Mutating a nanobody against a DUF4376 domain-containing protein

The target is a DUF4376 domain-containing protein from a Salinarimonadaceae bacterium.

Target sequence: MPYVQRREGRVVGLYANEQPGYAEEFLAEDHPEVLAFLTPPETLDAYAARRRWEIETGGLVVGGAAIRTDRESQALINGALSLVQTDPTATIEFKGAAGWSTLDAAQMTAIALAVGRHVQKAFSAERTISEAIASQEITTVEEIDDTFAALMAP

Starting nanobody, numbered sequentially along the chain: QVQLQESGGGLVQAGGSLRLSCAASGHVSSILRMGWFRQAPGKEREFVGAINWATGKTSYADSVKDRFTISRDNAKNTVYLEMNNLKPEDTAVYYCAAQEPGSGSRFREEDIDYWGQGTQVTVSS

Structure prediction before any mutation:
């Protein structure tokens, strides 16, 4: 059960027992400030990976249609691609973000390619950002966001 | 492919100022960093400065820091090099350079994807 040390209003130390002169304030173990101290800040690389995941899975517009790109949707799209590659006369009942459509092999292939390119574009952007973090060219989350915006532009 | 066109070179007296421009055309969305190198007669080409297109961050060689400024005009796909307090040692052919995202994390000569043809800057005593 922690007694906390503050410096300029921020928790900078935790102690099991009261420390006269520098850690006399008791906070519960689940207090937001105690949890923040015990949980390290997200690294720039971790932030970039999370932003890449959000962009990757955040949907895509293909030919005016909104396509879901969450990991389950990616898997279903790949399965449908495999089907129409094996049987080019097959049609796919496709449940899009805006409703149902029936797709032929060419339409299904176009969606699958667009989604695949979107995913790879997101990973390529993350790699570029990771390298810029390592070289200290990028040092803030705002710079990460600006770089994703630039690299993901159509 | 990206094409780079420098302009603004010329003859200037020591202590003077000059502004170089580099206009990018073609597939400019593939550029992450742009900047300048220079080559004096009989010397190796050396880094002058660079700007990151996404962040606006600039970096400079120690020899030109505090005298040279790089800026960009995103609407014109153009990078500028403002050179102040010019010295005879700044006499060189100045090359515009551009780098794609996948070509490395530093703006080094061996990692440059596109080069301009160069523009001469001559600083007289």
């Amino acid at each position: 059960m922690p007694y906390v040390q503050r410096r300029e209003g921020r928790v900078v130390g935790l102690y099991a027992n009261e420390q006269p002169g520098y850690a006399e304030e008791f906070l519960a173990e689940d207090h937001p400030e105690v949890l923040a101290f015990l949980t390290p800040p997200e690294t720039l690389d971790a932030y970039a990976a999370r932003r890449r995941w959000e962009i990757e899975t955040g949907g895509l517009v293909v030919g005016g249609a909104a396509i879901r790109t969450d990991r389950e949707s990616q898997a279903l799209i790949n399965g449908a691609l495999s089907l129409v590659q094996t049987d080019p006369t097959a049609t796919i009942e496709f449940k899009g973000a805006a409703g149902w459509s029936t797709l032929d092999a060419a339409q299904m292939t176009a969606i699958a390619l667009a989604v695949g390119r979107h995913v790879q574009k997101a990973f390529s952007a993350e790699r570029t950002i990771s390298e810029a973090i390592a070289s200290q060219e990028i040092t803030t989350v705002e710079e990460i966001d600006d770089t994703f915006a630039a690299l993901m532009a159509p | 492919q990206v094409q780079l066109q420098e302009s603004g070179g010329g003859l200037v007296q020591a202590g003077g100022s000059l502004r170089l421009s580099c206009a990018a055309s073609g597939h400019v969305s593939s550029i992450l960093r742009m900047g300048w190198f220079r080559q004096a007669p009989g010397k190796e080409r050396e880094f002058v400065g660079a700007i990151n297109w996404a962040t606006g961050k600039t970096s400079y060689a120690d020899s030109v820091k505090d005298r040279f400024t790089i800026s960009r005009d995103n609407a014109k796909n153009t990078v500028y090099l403002e050179m102040n307090n010019l010295k005879p040692e700044d006499t060189a052919v100045y090359y515009c350079a551009a780098q794609e995202p996948g070509s490395g994390s530093r703006f080094r000569e061996e990692d440059i994807d596109y080069w301009g043809q160069g523009t001469q800057v001559t600083v007289s005593s």

All structures and binding outcomes here are predictions from modelled interfaces, not measurements.

Round 1. Is the predicted effect of A54H with P101L on affinity enhancing, neutral or detrimental? Result: strongly detrimental. In the starting binder, A54 in CDR2 rests against target T147, and P101 in CDR3 lies against target T128 and L151. The variant has no reliable pose, so its contacts are unknown. Both replacements are larger and may crowd these helical surfaces, but either could be responsible.

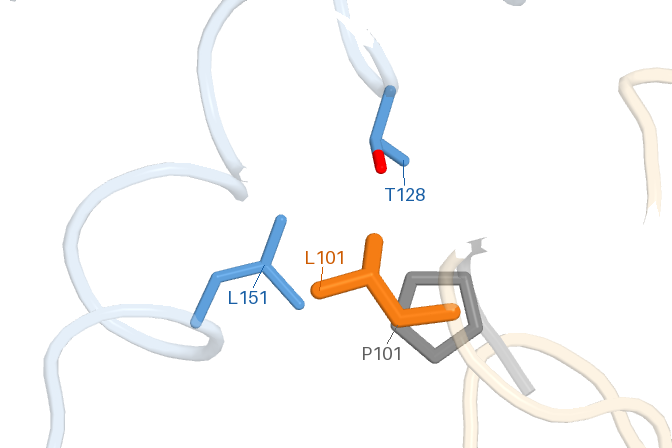
P101L overlaid on the earlier pose beside target T128 and L151, with the old side chain gray, the new one orange and target residues blue. Throughout, dashed lines are the polar contacts of just the one model drawn; the description keeps to bonds found in a majority of the models.

Round 2. Does N52Y compromise predicted recognition of the target? Result: yes, recognition is compromised. Binder N52, in CDR2, hydrogen-bonds to E137 on a target loop. With tyrosine, the complex cannot be modelled confidently. A long aromatic side chain probably cannot reproduce the bond that the short amide makes.

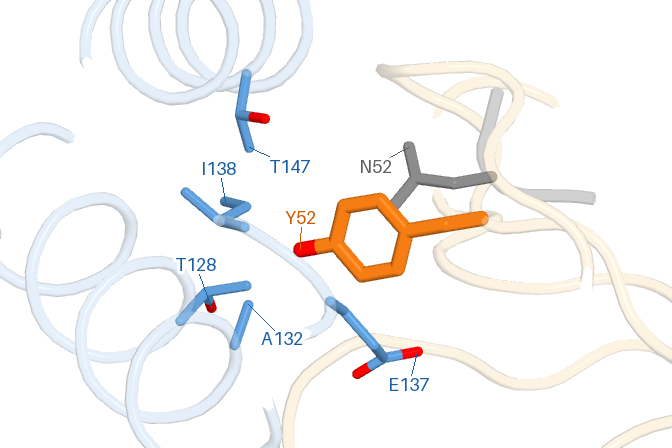
N52Y with target residues including A132, E137 and I138.

Round 3. How is predicted binding affected by R33G? Result: negatively. Binder R33, in CDR1, lies against target E137 and forms a salt bridge with it. Glycine has no side chain to supply either contact, which likely explains the decline, and no dependable pose emerges.

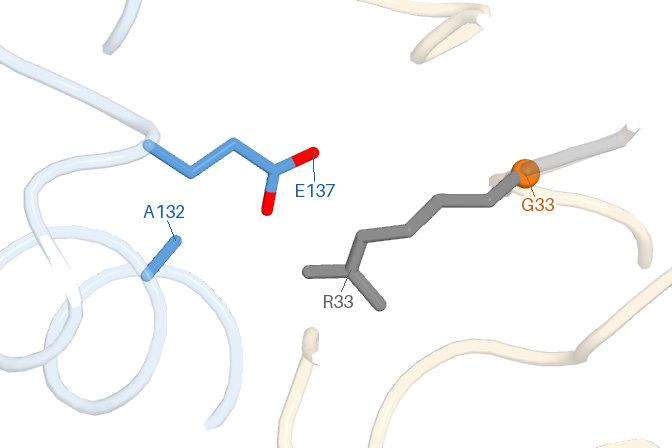
R33G overlaid on the earlier pose near target A132 and E137.

Round 4. Is R33T predicted to be a help, a hindrance or neither? Result: a hindrance. The variant's placement on the target is uncertain. Threonine can form hydrogen bonds, but it is short and uncharged, so polarity alone seems a poor substitute for arginine's salt bridge to target E137.

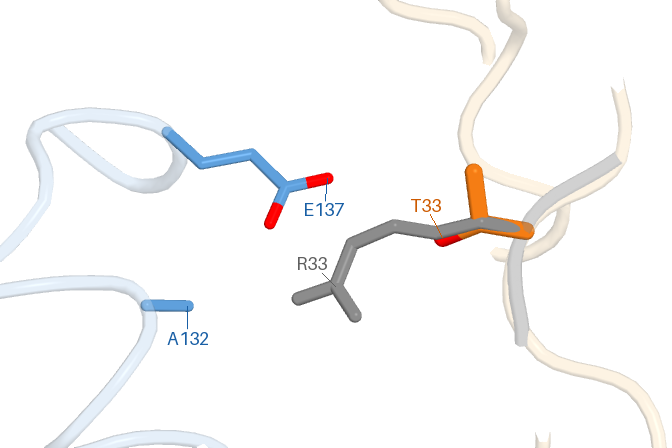
R33T overlaid on the earlier pose near target A132 and E137.

Round 5. Imagine a binder that differs from the running best only by R33P. How would its predicted affinity compare? Result: much lower, again with no trustworthy pose. Like glycine and threonine, proline cannot pair its side chain with the charge of target E137. It also restricts the backbone and removes an amide hydrogen, which may account for the steeper fall.

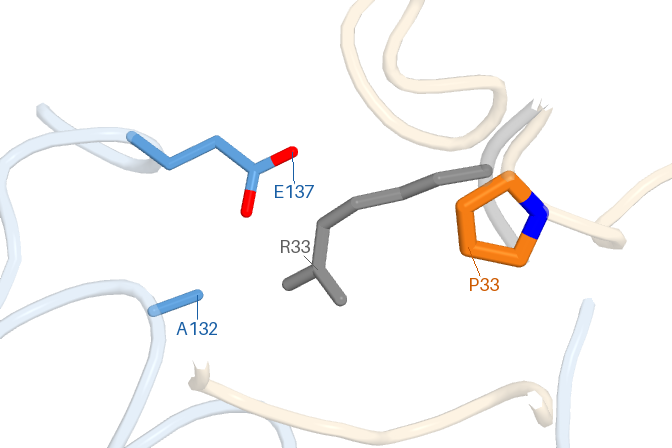
R33P overlaid on the earlier pose near target A132 and E137.

Round 6. How would you classify the predicted effect of T55D: enhancing, neutral or detrimental? Result: detrimental. Binder T55, in CDR2, sits against E143 on a target helix. The aspartate variant does not settle into a clear pose. A negative charge next to this glutamate, with target E137 and D146 also nearby, is plausibly repelled.

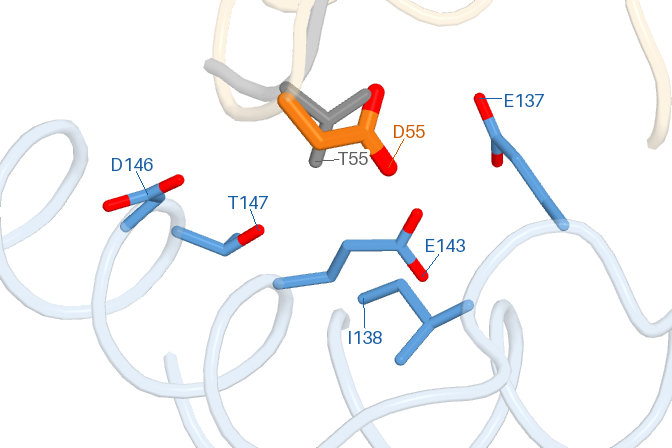
T55D overlaid on the earlier pose near target E137, E143 and D146.

Round 7. Do L32T and P101R together compromise predicted recognition? Result: yes, severely. Binder L32, in CDR1, only grazes target T128 and T147, while binder P101 lies against target T128 and L151. The variant gives no reliable complex. Arginine may be too long and charged for proline's spot, and threonine offers less nonpolar surface than leucine, but the two effects cannot be separated.

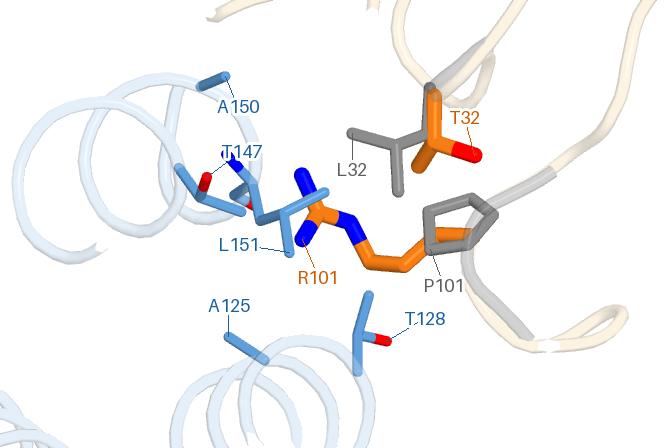
P101R and L32T overlaid on the earlier pose near target T128, T147 and L151.

Round 8. How does predicted binding respond to L32N with N52M? Result: very negatively, and the pose is uncertain. Methionine cannot donate the hydrogen bond that binder N52 makes to target E137, and asparagine puts a polar group where leucine brushed target T128 and T147. Losing the hydrogen bond would fit round 2, although L32N may contribute too.

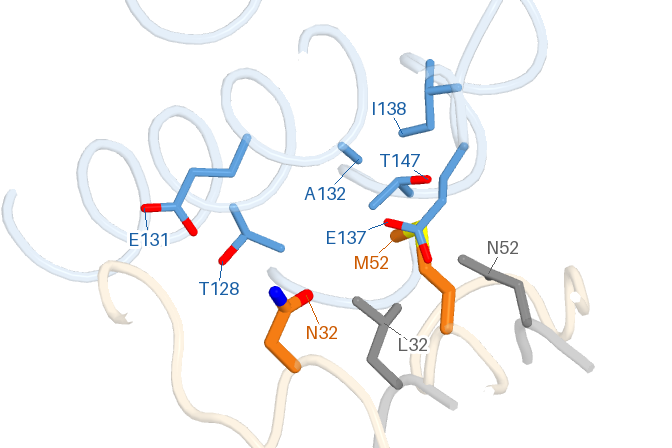
N52M and L32N with target residues including T128, E137 and T147.

Round 9. What is your verdict on A54V with S105A: a predicted help, a hindrance or neither? Result: a help, and this pair enters the running best. Where binder A54 touched only target T147, valine covers D146, T147 and A150 along the same helix. In CDR3, A105 keeps serine's packing against target E131 but loses the backbone hydrogen bond to target S135. Valine's broader contact is a plausible source of the gain, though neither mutation is tested alone.

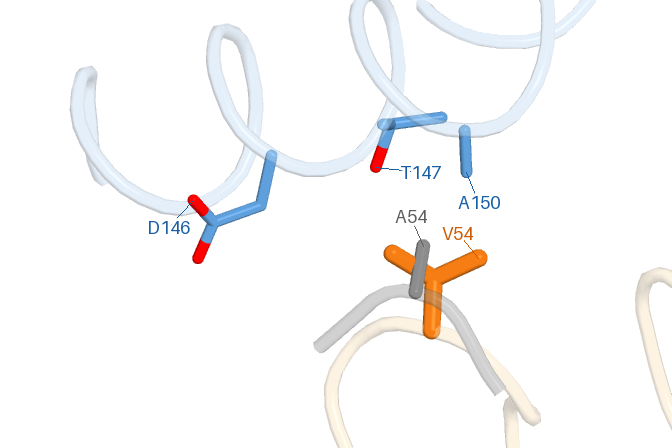
A54V with target D146, T147 and A150.

Round 10. Suppose the running best acquires R33Y and G104D. How would its predicted affinity compare? Result: far lower, with no convincing pose. Tyrosine cannot make binder R33's salt bridge to target E137. Binder G104, in CDR3, barely reaches target E131, and aspartate there could set two negative charges side by side. Either could hurt, and the first echoes rounds 3 to 5.

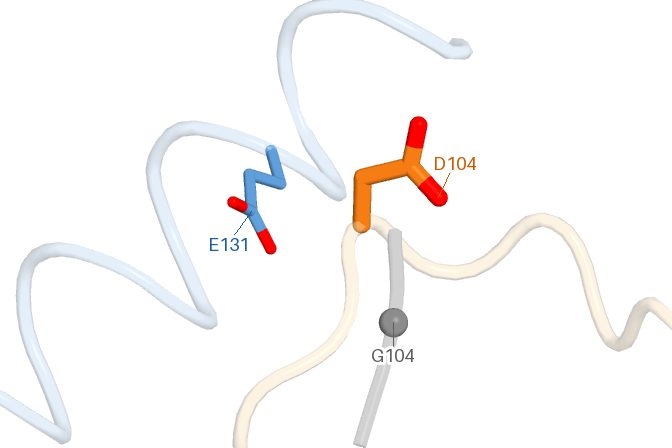
G104D overlaid on the earlier pose beside target E131.

Round 11. Would you class W53L as enhancing, neutral or detrimental for predicted affinity? Result: enhancing, and the mutation is carried forward. Neither tryptophan nor leucine at this CDR2 position of the binder makes lasting contact with the target, so the contacts do not explain the gain. An indirect effect on the loop that carries N52 and V54 is possible.

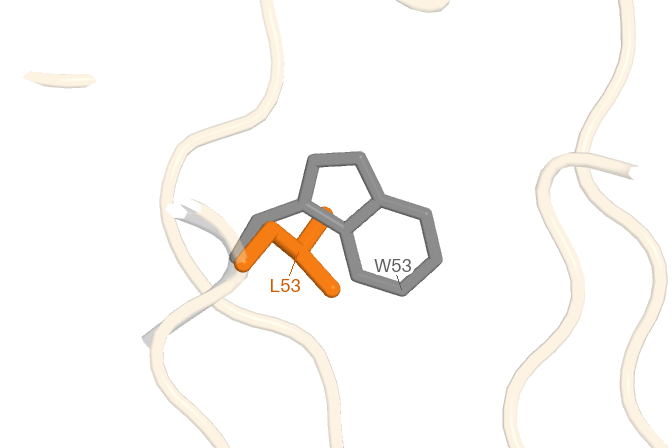
W53L, with no target residue close enough to be drawn.

Round 12. Is predicted recognition compromised by P101I with G102N? Result: yes, badly. In the running best, binder P101 rests on target L151 and its neighbour G102 just brushes target T128. The variant cannot be placed with confidence. Proline and glycine both have unusual backbone preferences, so replacing them may reshape CDR3, although the pair does not show which matters more.

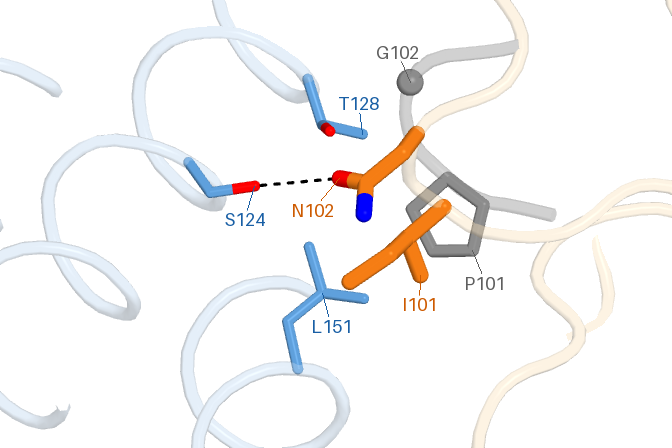
P101I and G102N with target S124, T128 and L151.

Round 13. What happens to predicted binding with L32V and V54S? Result: it suffers greatly, and no firm pose is found. Binder V54 covers target D146, T147 and A150, while binder L32 makes only glancing contact with target T128. Both replacements are smaller, and serine is also polar. Together they probably leave too little nonpolar surface against the target's helices.

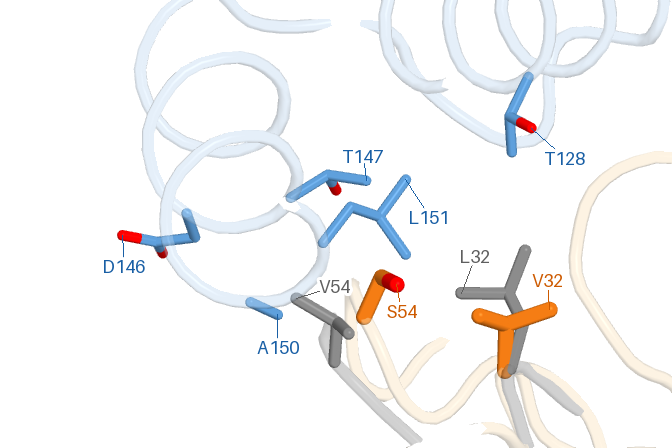
V54S and L32V overlaid on the earlier pose near target T128, D146, T147 and A150.

Round 14. Are L32F and T55V together a help, a hindrance or neither for predicted binding? Result: a help, and both join the running best. Binder L32 hardly reached target T128, whereas phenylalanine packs against T128, T147 and L151. Binder V55 keeps threonine's contact with target E143, while binder K57 in CDR2 stops packing against that residue. The ring's wider reach is an appealing explanation, but swapping threonine's hydroxyl for a methyl may also count.

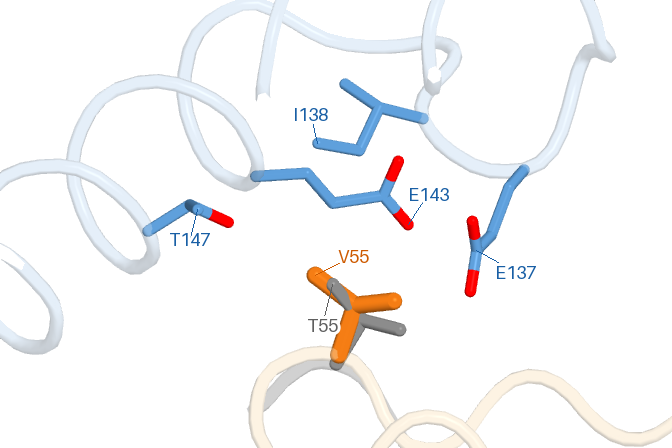
T55V with target E137, I138, E143 and T147.

Round 15. Picture the running best with V55I as its only change. How would predicted affinity compare? Result: higher, so isoleucine is kept. Binder V55 touched target E143, and I55, one carbon larger, touches both E137 and E143. It probably gains by covering the nonpolar stems of these glutamates. The improvement comes even though binder A105 loses its contact with target E131.

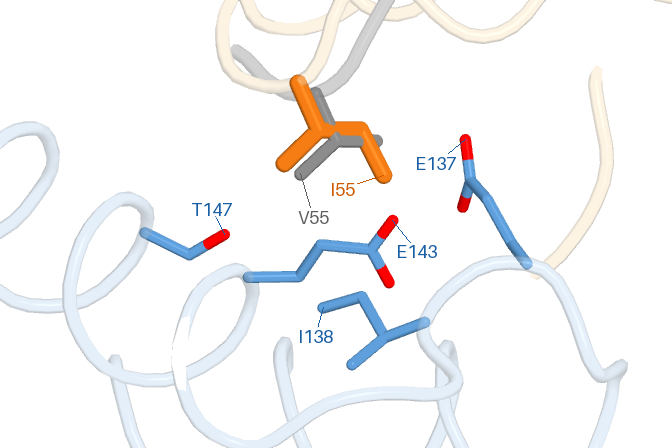
V55I with target E137, I138, E143 and T147.

Round 16. Is I55K enhancing, neutral or detrimental for predicted affinity? Result: strongly detrimental. Binder I55 lies against target E137 and E143, so a positive charge might seem suitable, yet the lysine variant has no reliable pose. Binder R33 and K57 already pair with these glutamates. Since aspartate also fares poorly here, the position seems to favor compact nonpolar packing over a charge of either sign.

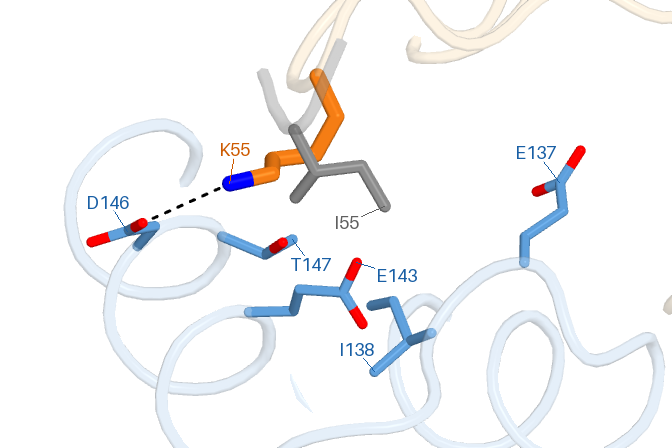
I55K overlaid on the earlier pose near target E137, E143 and D146.

The best design overall comes from round 15 and carries L32F, W53L, A54V, T55I and S105A. Its modelled interface is confident, and it is predicted to bind far better than the starting nanobody.

Final sequence: QVQLQESGGGLVQAGGSLRLSCAASGHVSSIFRMGWFRQAPGKEREFVGAINLVIGKTSYADSVKDRFTISRDNAKNTVYLEMNNLKPEDTAVYYCAAQEPGSGARFREEDIDYWGQGTQVTVSS

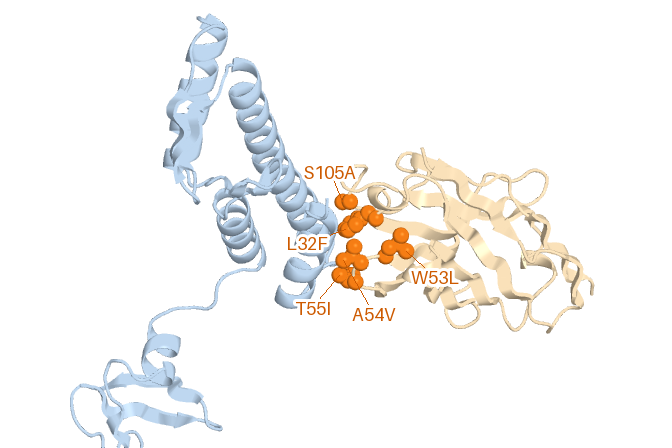
The whole final complex, with the target pale blue, the binder pale orange and side chains that differ from the start shown as orange spheres.

The predictions favor a polar anchor around target E137. Binder R33 forms a salt bridge with it, and binder N52 adds a hydrogen bond and packing. Every variant that replaces either residue fares worse. Binder K57, which is never mutated, hydrogen-bonds to the backbone of target E137 and to T139, and forms a salt bridge with target E143.

Around that anchor, the predictions favor nonpolar side chains of suitable size. The binder's aromatic F32 spans target T128, T147 and L151, its compact V54 covers D146, T147 and A150, and its branched I55 lies against E137 and E143. Of these, only isoleucine is supported by a single mutation. Leucine is preferred to tryptophan at binder position 53, for reasons the contacts do not reveal. In CDR3, P101 rests on target T128 and L151, and the backbone of G102 hydrogen-bonds to T128.

The clearest things to avoid, on these predictions, are losing R33 or N52 and putting a charge at binder position 55. Evidence from paired mutations also cautions against replacing P101 or G102, using small or polar residues at 32, using histidine or serine at 54, and placing an acid at 104 beside target E131.